# Mutations in a minibinder against a periplasmic heavy metal sensor

Target, a periplasmic heavy metal sensor from unclassified Acidobacteriota (possibly a single domain): MKKVVTAFLLLILLSPAAFPQQNQRELRGRNAVTRRPIEDVVLGFYISQFQQVADVSDEVFAKVLPFLRQFIQERFEITNRRRRALNQIQTLVQRNDSDEEIKRAIQEIDNADSDLQANQKKFLFNIDPFLSPRQQARVRMFQVMSDQRIRQMLDRIQNSGNRQAIPPER

Starting minibinder, 64 residues: MSGNIDILIKMIREGIKETDNPKYMLLIREIIIYTIKHMPVTPEQEKELKELLRKAEEKYERLR

Here is the predicted structure of the unmutated complex.
């Protein structure tokens, strides 16, 4: 159960090319850089599903929404930190840098992985008081199902150098 | 409920416009397809999502 939620948000890591692809555009985007449109799309996707799946009233959902936004934003920050550490390890290995520098970079990845687990635990801890046990179970099942769905989407994207078949309209 | 889907549509519209990563266009496409197929969208929301789907696919081709 716990590891499923972690895998679920790793799809957001598909943006390592986006940072180098931005080609140092951080110079221009600094004024509005805190907006990351793909993070907002992912958040909107969760917002669109969460209330129905968790079976919560509008009042309860309004209380949950700030924690959901915080959960997504923090997860993006942690995965970006993890991605940078992975890039750093690649550089250190190429340059035959000291074992100590490599060990420190590995520790940064391990810290990020621990933080992903803590991020998910914090989210559930913050929202559970607003939920019945039945709703709490629905949220946990939603996270499992979403992870499987996102993994399927990623697999289709990864495999569709062959132009992933768009499902026929139904 | 319908308002939550309008929020998603707005974020998709902005995401297509402001994101220059082709893999993100593929993710947006998958999200649109899932939403049309599995969510209680109105006919008007479905129409807009299908338009956004075409825009995401066109932008993907420009970026790839």
């Amino acid at each position: 159960m716990k590891k499923v939620v972690t895998a679920f948000l790793l799809l957001i890591l598909l943006s390592p090319a986006a940072f180098p692809q931005q080609n140092q555009r951080e110079l221009r985007g600094r004024n509005a850089v805190t907006r990351r449109p793909i993070e907002d799309v992912v958040l909107g996707f969760y917002i669109s599903q969460f209330q129905q799946v968790a079976d919560v009233s509008d009042e309860v959902f309004a209380k949950v929404l700030p924690f959901l936004r915080q959960f997504i934003q923090e997860r993006f920050e942690i995965t970006n930190r993890r991605r940078r550490a992975l890039n750093q390890i690649q550089t250190l290995v190429q340059r035959n840098d000291s074992d100590e520098e490599i060990k420190r970079a590995i520790q940064e990845i391990d810290n990020a992985d621990s933080d992903l687990q803590a991020n998910q635990k914090k989210f559930l801890f913050n929202i559970d008081p607003f939920l019945s046990p039945r709703q709490q179970a629905r949220v946990r099942m939603f996270q499992v199902m979403s992870d499987q769905r996102i993994r399927q989407m990623l697999d289709r994207i990864q495999n569709s150098g062959n132009r992933q078949a768009i499902p026929p309209e139904r | 409920m319908s308002g939550n889907i309008d929020i998603l549509i707005k974020m998709i519209r902005e995401g297509i416009k402001e994101t220059d990563n082709p893999k993100y266009m593929l993710l947006i496409r998958e999200i649109i397809i899932y939403t049309i197929k599995h969510m209680p969208v109105t006919p008007e929301q479905e129409k807009e999502l299908k338009e956004l789907l075409r825009k995401a696919e066109e932008k993907y081709e420009r970026l790839r």

The site was mostly helical and drew on two stretches of the target, Arg35 to Gln52 and Arg149 to Ile157. Binder helix 1 lay along the first, while helix 2 reached both, meeting target Ile38, Phe45, Met153 and Ile157.

All structures and effects here came from a structure prediction model, and real binding may differ. Each design was made from and compared with the reference, the best design up to that point.

## Y34L

Y34L gave a much lower predicted affinity and was discarded. Binder Tyr34, in helix 2, had rested against target Phe45, Arg149 and Met153 and hydrogen-bonded to Arg149. With leucine, the binder could not be placed reliably. A smaller, nonaromatic side chain probably could not span these residues.

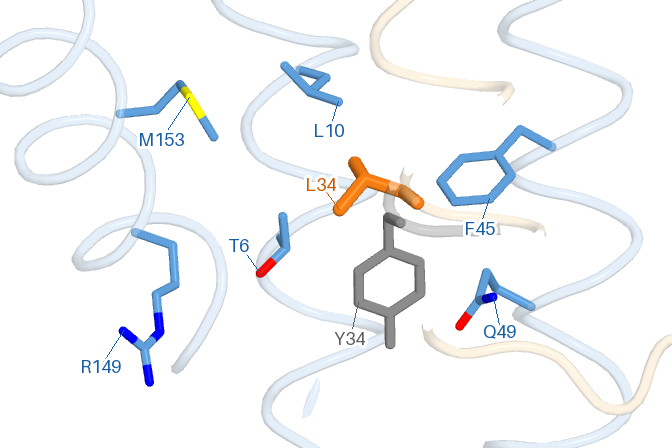
Y34L near target Phe45, Arg149 and Met153, with the old side chain gray, the new one orange and target residues blue. These views use one predicted model apiece and draw its polar contacts as dashes; the text goes by what most predictions agree on, which may be fewer bonds.

## I5L, N21H, Y24F and E30D

Together, I5L, N21H, Y24F and E30D lowered predicted affinity sharply and were not kept. Binder Ile5 and Asn21 had only grazed the target, but Tyr24 had contacted target Ser15 and Ile38, and binder Glu30 had formed a salt bridge with target Arg156. The shorter aspartate might not reach that partner, though no dependable complex emerged and no mutation could be singled out.

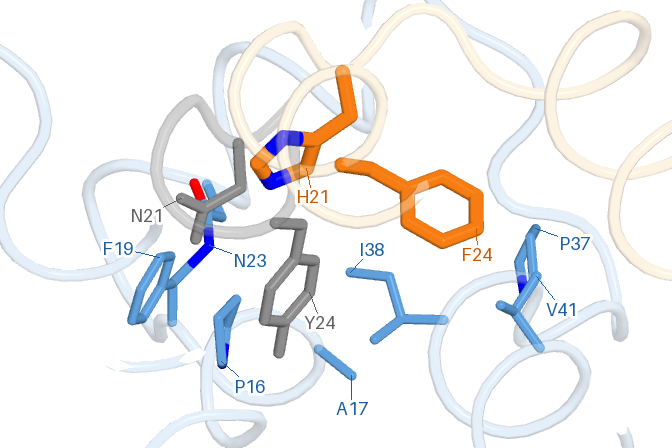
Y24F and N21H near target Pro37, Ile38 and Val41.

## E57Q

With E57Q, predicted affinity was higher, and this design became the reference. Binder Glu57, in helix 3, had no lasting target contact, and the neutral glutamine only brushed target Arg163. The binder also moved, bringing its Ile7 against target Ile47. That hydrophobic contact may have helped, since position 57 itself explained little.

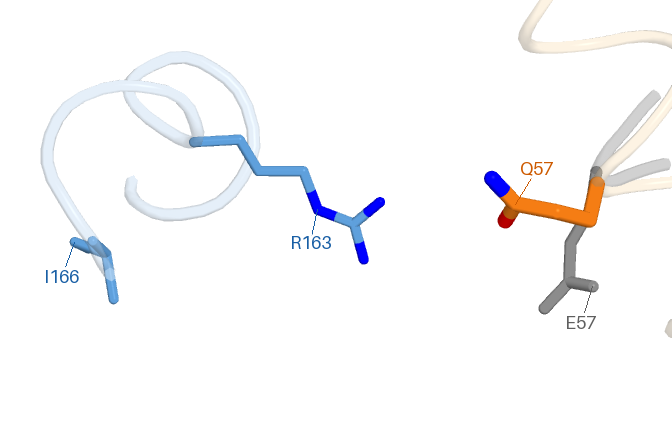
E57Q with target Arg163 and Ile166.

## E18N, I31P, M39L and Q57N

The combination of E18N, I31P, M39L and Q57N had far lower predicted affinity and was dropped. No reliable binding mode remained. Binder Glu18 had paired with target Arg35, and binder Ile31 had sat against target Phe45 and Met153. Proline lacks the backbone hydrogen that a helix needs and may have distorted helix 2, but its effect was not isolated.

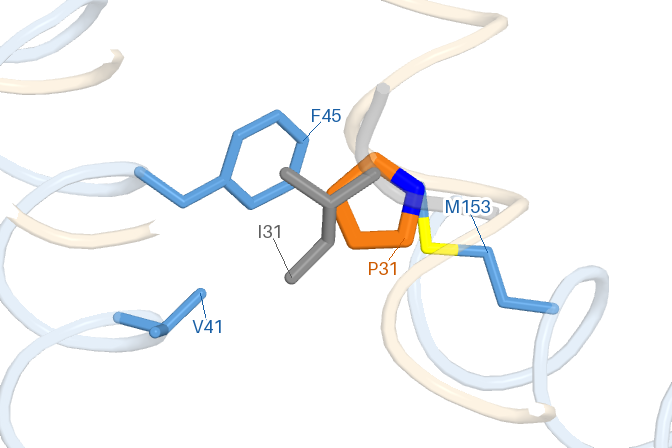
I31P laid onto the reference pose, with target Val41, Phe45 and Met153.

## I28L

After I28L, predicted affinity was much lower, so isoleucine stayed. Binder Ile28, in helix 2, had fitted against target Ile38 and Val41, whereas the leucine design had no well-defined position on the target. The two side chains match in size but branch differently, suggesting that shape mattered here as well as hydrophobicity.

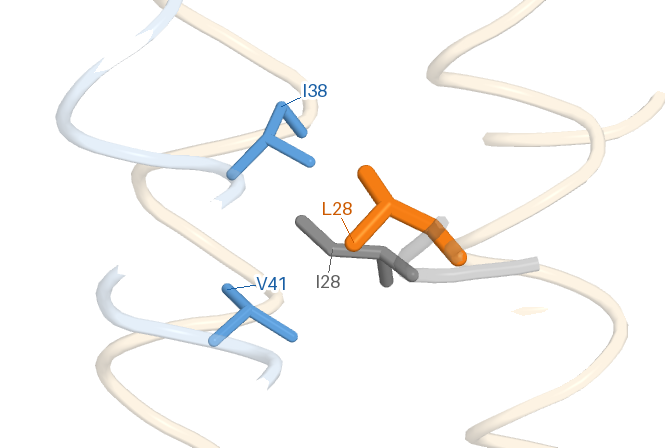
I28L beside target Ile38 and Val41.

## Y24W

Y24W raised predicted affinity and joined E57Q in the reference. At this helix 2 position, both tyrosine and tryptophan lay against target Ile38. No new partner appeared, but the broader indole ring may have covered that hydrophobic side chain more fully.

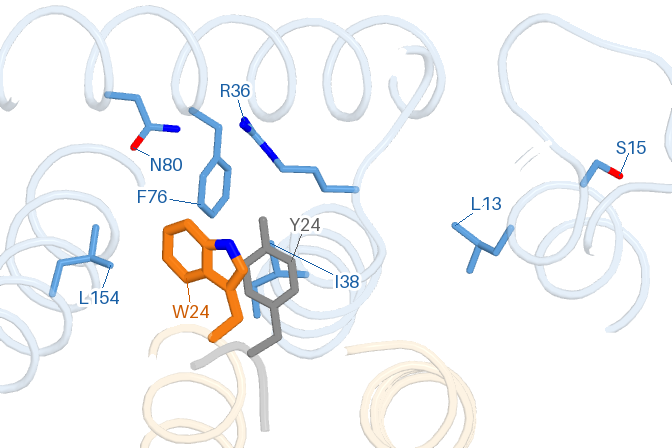
Y24W among target Leu13, Ser15, Ile38 and Leu154.

## L8S, M11W, K23H and I28Y

Introducing L8S, M11W, K23H and I28Y left predicted affinity far lower, and none was retained. Binder Leu8 had contacted target Gly44, Phe45 and Ser48, and binder Met11 had met target Asp40. Serine gave up nonpolar surface, while the rings at binder positions 11 and 28 may have crowded the interface. The resulting complex was too uncertain to distinguish these explanations.

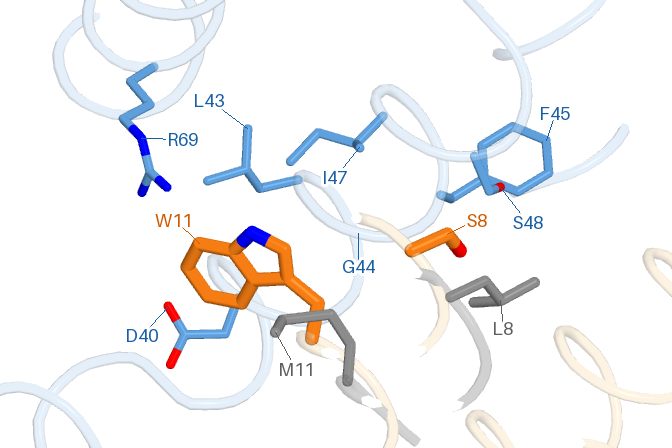
M11W and L8S near target Asp40, Gly44, Phe45 and Ser48.

## M1H, T19L, K23L and Y34V

The design carrying M1H, T19L, K23L and Y34V had much lower predicted affinity and was set aside. In a shifted pose, binder Leu19 made fuller contact with target Thr34, Pro37 and Ile38. However, binder Val34 kept only target Phe45, binder Leu27 lost target Met153 and Ile157, and binder Ile28 lost target Ile38. These losses along helix 2 plausibly outweighed the gain in the loop.

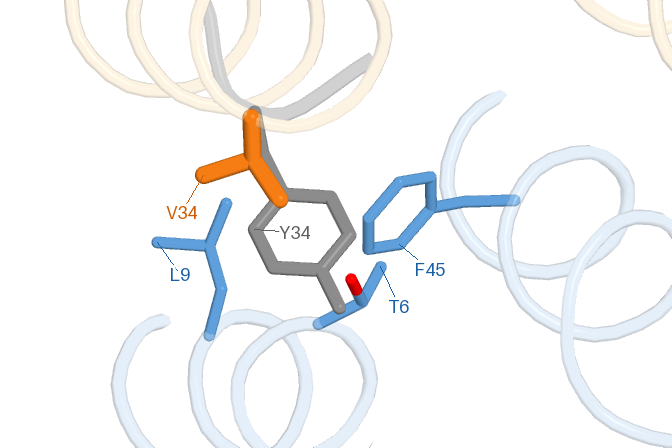
Y34V with target Thr6, Leu9 and Phe45, the old binder laid onto the new pose.

## E14R

E14R left predicted affinity essentially unchanged and was not adopted. In the reference, Glu14 of helix 1 had no steady partner. Arginine only skimmed target Asp40, and binder Ile7 lost target Ile47. Reversing the charge near an acidic residue thus produced no salt bridge.

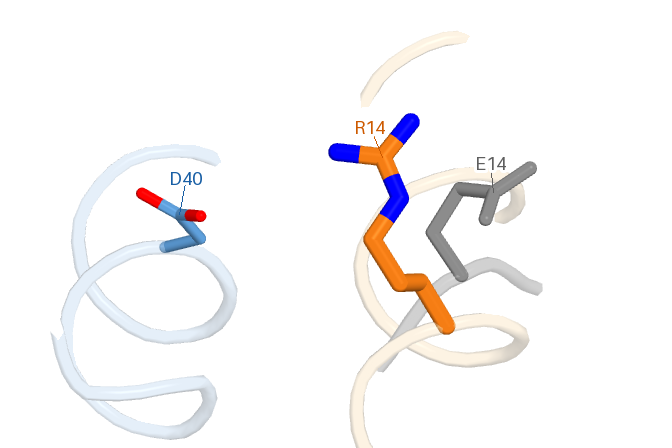
E14R beside target Asp40.

## M1S, Y34W, M39Q and Q57E

With M1S, Y34W, M39Q and Q57E, predicted affinity was higher. All four entered the reference, undoing E57Q. As the binder shifted, its Trp34 contacted target Gln49 as well as Phe45, Arg149 and Met153, though without tyrosine's hydrogen bond. In the following binder loop, Gln39 replaced methionine's packing with a hydrogen bond to the backbone of target Ser48. Binder Ser1 and Glu57 made little or no contact. The wider ring and the new bond were plausible contributors, but their effects were not separated.

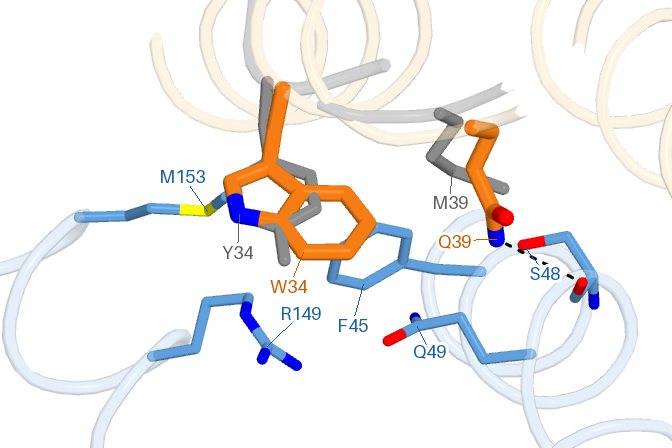
Y34W and M39Q with target Phe45, Ser48, Gln49, Arg149 and Met153.

## K23I

K23I made no appreciable difference to predicted affinity, so lysine remained. Binder Lys23, in helix 2, had lightly touched target Leu154 and Ile157. Isoleucine settled more firmly on Ile157, but this extra hydrophobic contact apparently added little.

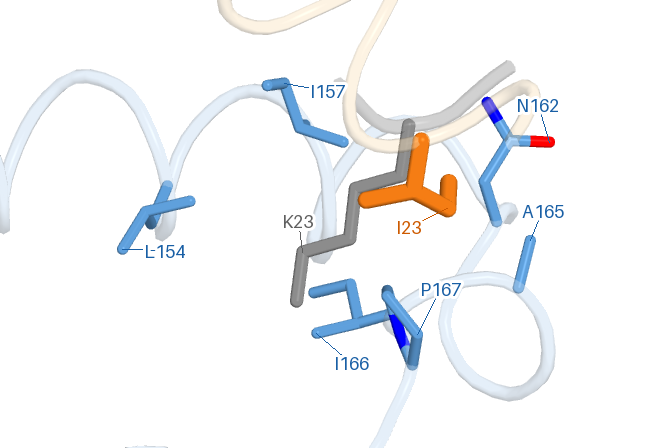
K23I near target Leu154 and Ile157.

## W34F

For W34F, predicted affinity was lower, and tryptophan was retained. Phenylalanine still met target Phe45, Arg149 and Met153 but no longer reached Gln49. The binder moved, and its Gln39 traded the backbone hydrogen bond for a different bond to target Ser48. The smaller ring seemed to cover this patch less well.

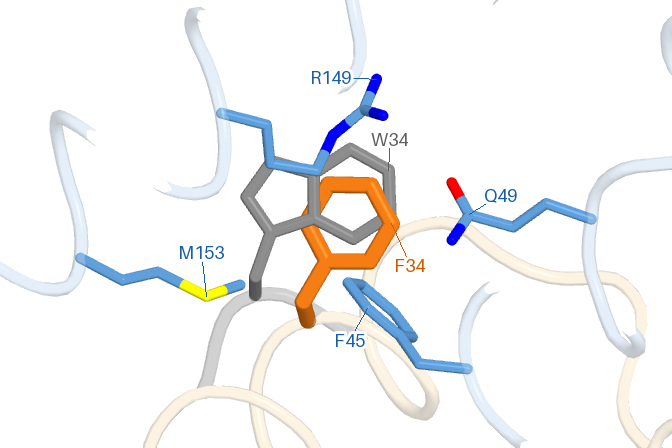
W34F with target Phe45, Gln49, Arg149 and Met153.

## W34S

W34S lowered predicted affinity greatly and was rejected. Serine kept only target Phe45, and the displaced binder also lost contacts made by its Ile7, Met11 and Leu27. Alongside the leucine and phenylalanine results, this pointed to a need for a large aromatic surface at binder position 34.

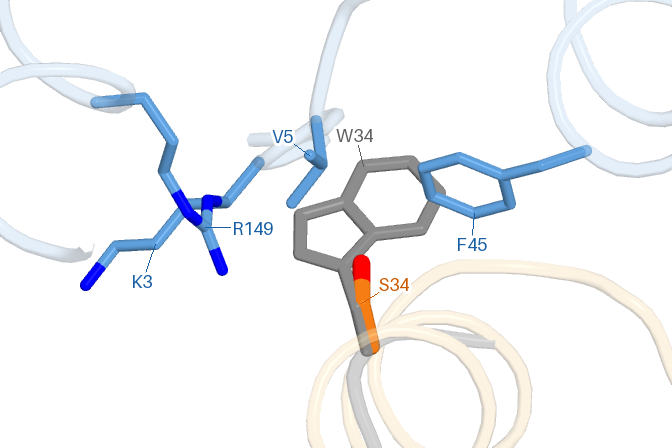
W34S with target Phe45 and Arg149, the old binder laid onto the new pose.

## Q39Y

Q39Y resulted in far lower predicted affinity, and glutamine stayed. Tyrosine preserved the bond to the backbone of target Ser48, added packing against Ser48 and Gln49, and hydrogen-bonded to target Gln52. The binder shifted and its Met11 lost target Leu43, but the contacts did not explain so large a decline.

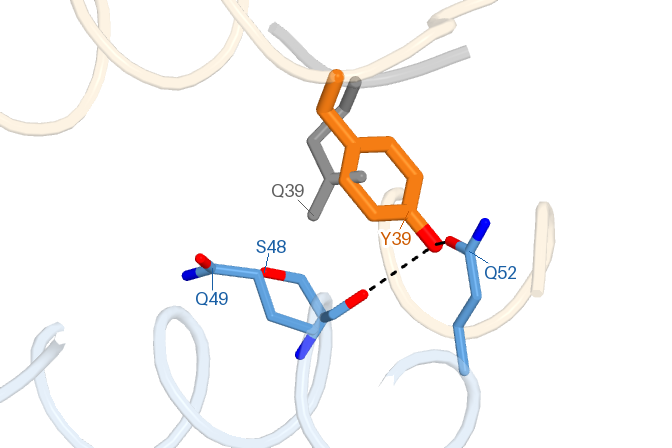
Q39Y beside target Ser48, Gln49 and Gln52.

## N4L, M11N, G15A and W24D

When N4L, M11N, G15A and W24D were combined, predicted affinity was lower, and the reference stood. Binder Leu4 lacked asparagine's hydrogen bond to target Gln51, and binder Asp24 put a charge against hydrophobic target Ile38. Meanwhile, binder Asn11 bonded to the backbone of target Asp40, and binder Ala15 pressed against target Pro37. With mixed changes and a shifted pose, the cause remained unresolved.

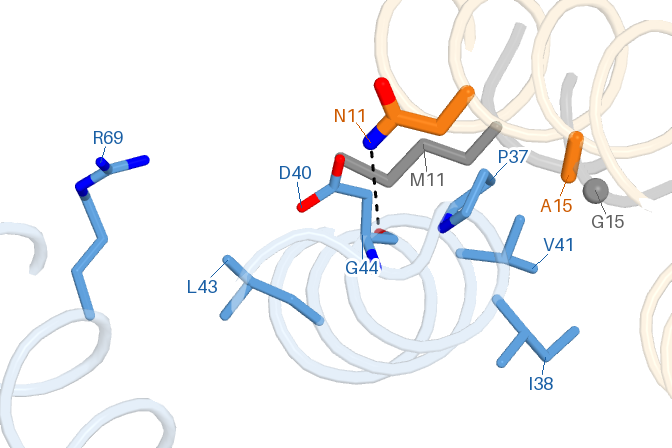
M11N and G15A near target Pro37, Asp40 and Val41.

## L27E

L27E drove predicted affinity much lower and was discarded. Binder Leu27, in helix 2, had linked both target stretches through Ile38, Met153, Leu154 and Ile157. Glutamate instead formed a salt bridge with target Arg156, and helix 1 of the repositioned binder lost contacts with target Leu43 and Ile47. The ion pair apparently could not replace the hydrophobic cluster.

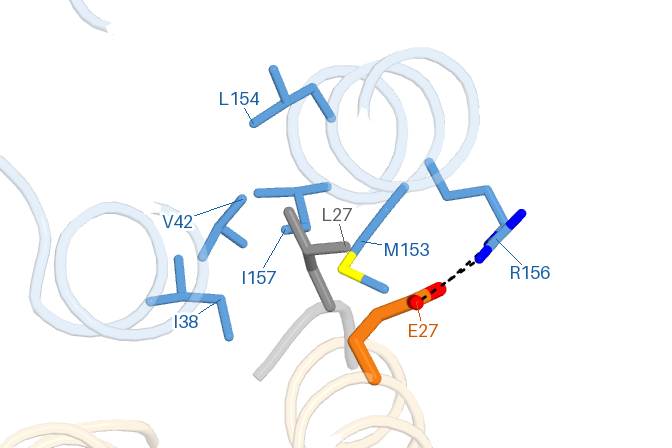
L27E among target Ile38, Met153, Leu154, Arg156 and Ile157.

## G15W

With G15W, predicted affinity was far lower, so glycine was kept. Binder Gly15, in helix 1, had made only glancing contact with target Pro37 and Val41. The tryptophan design yielded no trustworthy complex, perhaps because the gap was too narrow for its ring.

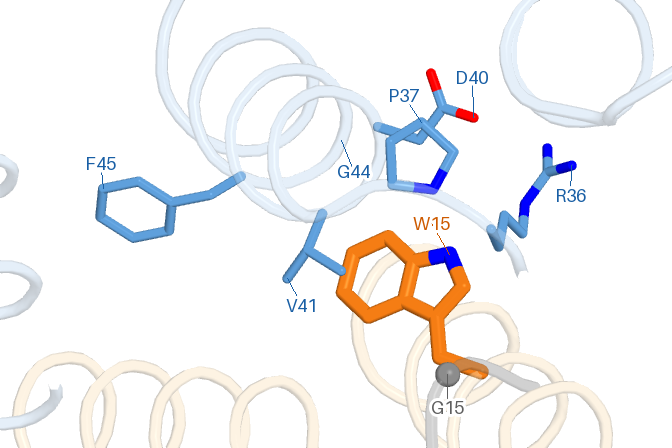
G15W near target Pro37, Asp40 and Val41.

## The design with M1S, Y24W, Y34W and M39Q

The best design overall carried M1S, Y24W, Y34W and M39Q. Its predicted affinity was much higher than that of the starting design, and its interface was modelled with confidence.

Final sequence: SSGNIDILIKMIREGIKETDNPKWMLLIREIIIWTIKHQPVTPEQEKELKELLRKAEEKYERLR

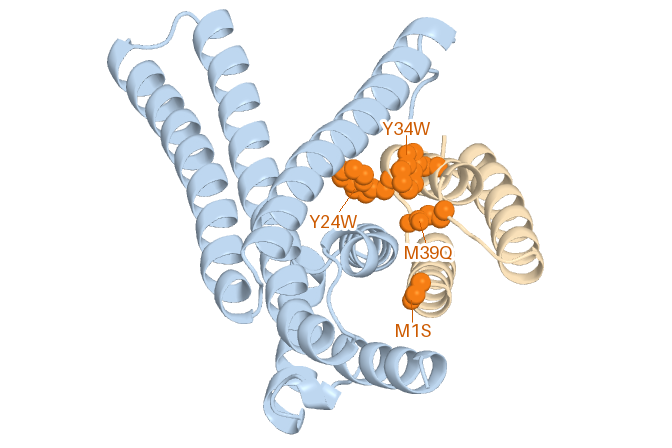
The final complex, with the target pale blue, the binder pale orange and side chains that differ from the start as orange spheres.

The predictions favored a hydrophobic face on binder helix 2. Position 34 called for a large aromatic, preferably tryptophan, across target Phe45, Gln49, Arg149 and Met153. Binder Leu27 joined the two target stretches, while binder Ile28 and Trp24 covered target Ile38. Binder Leu8 and Ile31 added nonpolar contact with target Phe45, although neither was mutated alone.

Polar contacts surrounded this face: binder Asn4 with target Gln51, binder Glu30 with target Arg156, and binder Gln39 with the backbone of target Ser48. On the binder, the predictions argued against small or nonaromatic residues at 34, a negative charge at 27, leucine at 28, tryptophan at 15 and tyrosine at 39.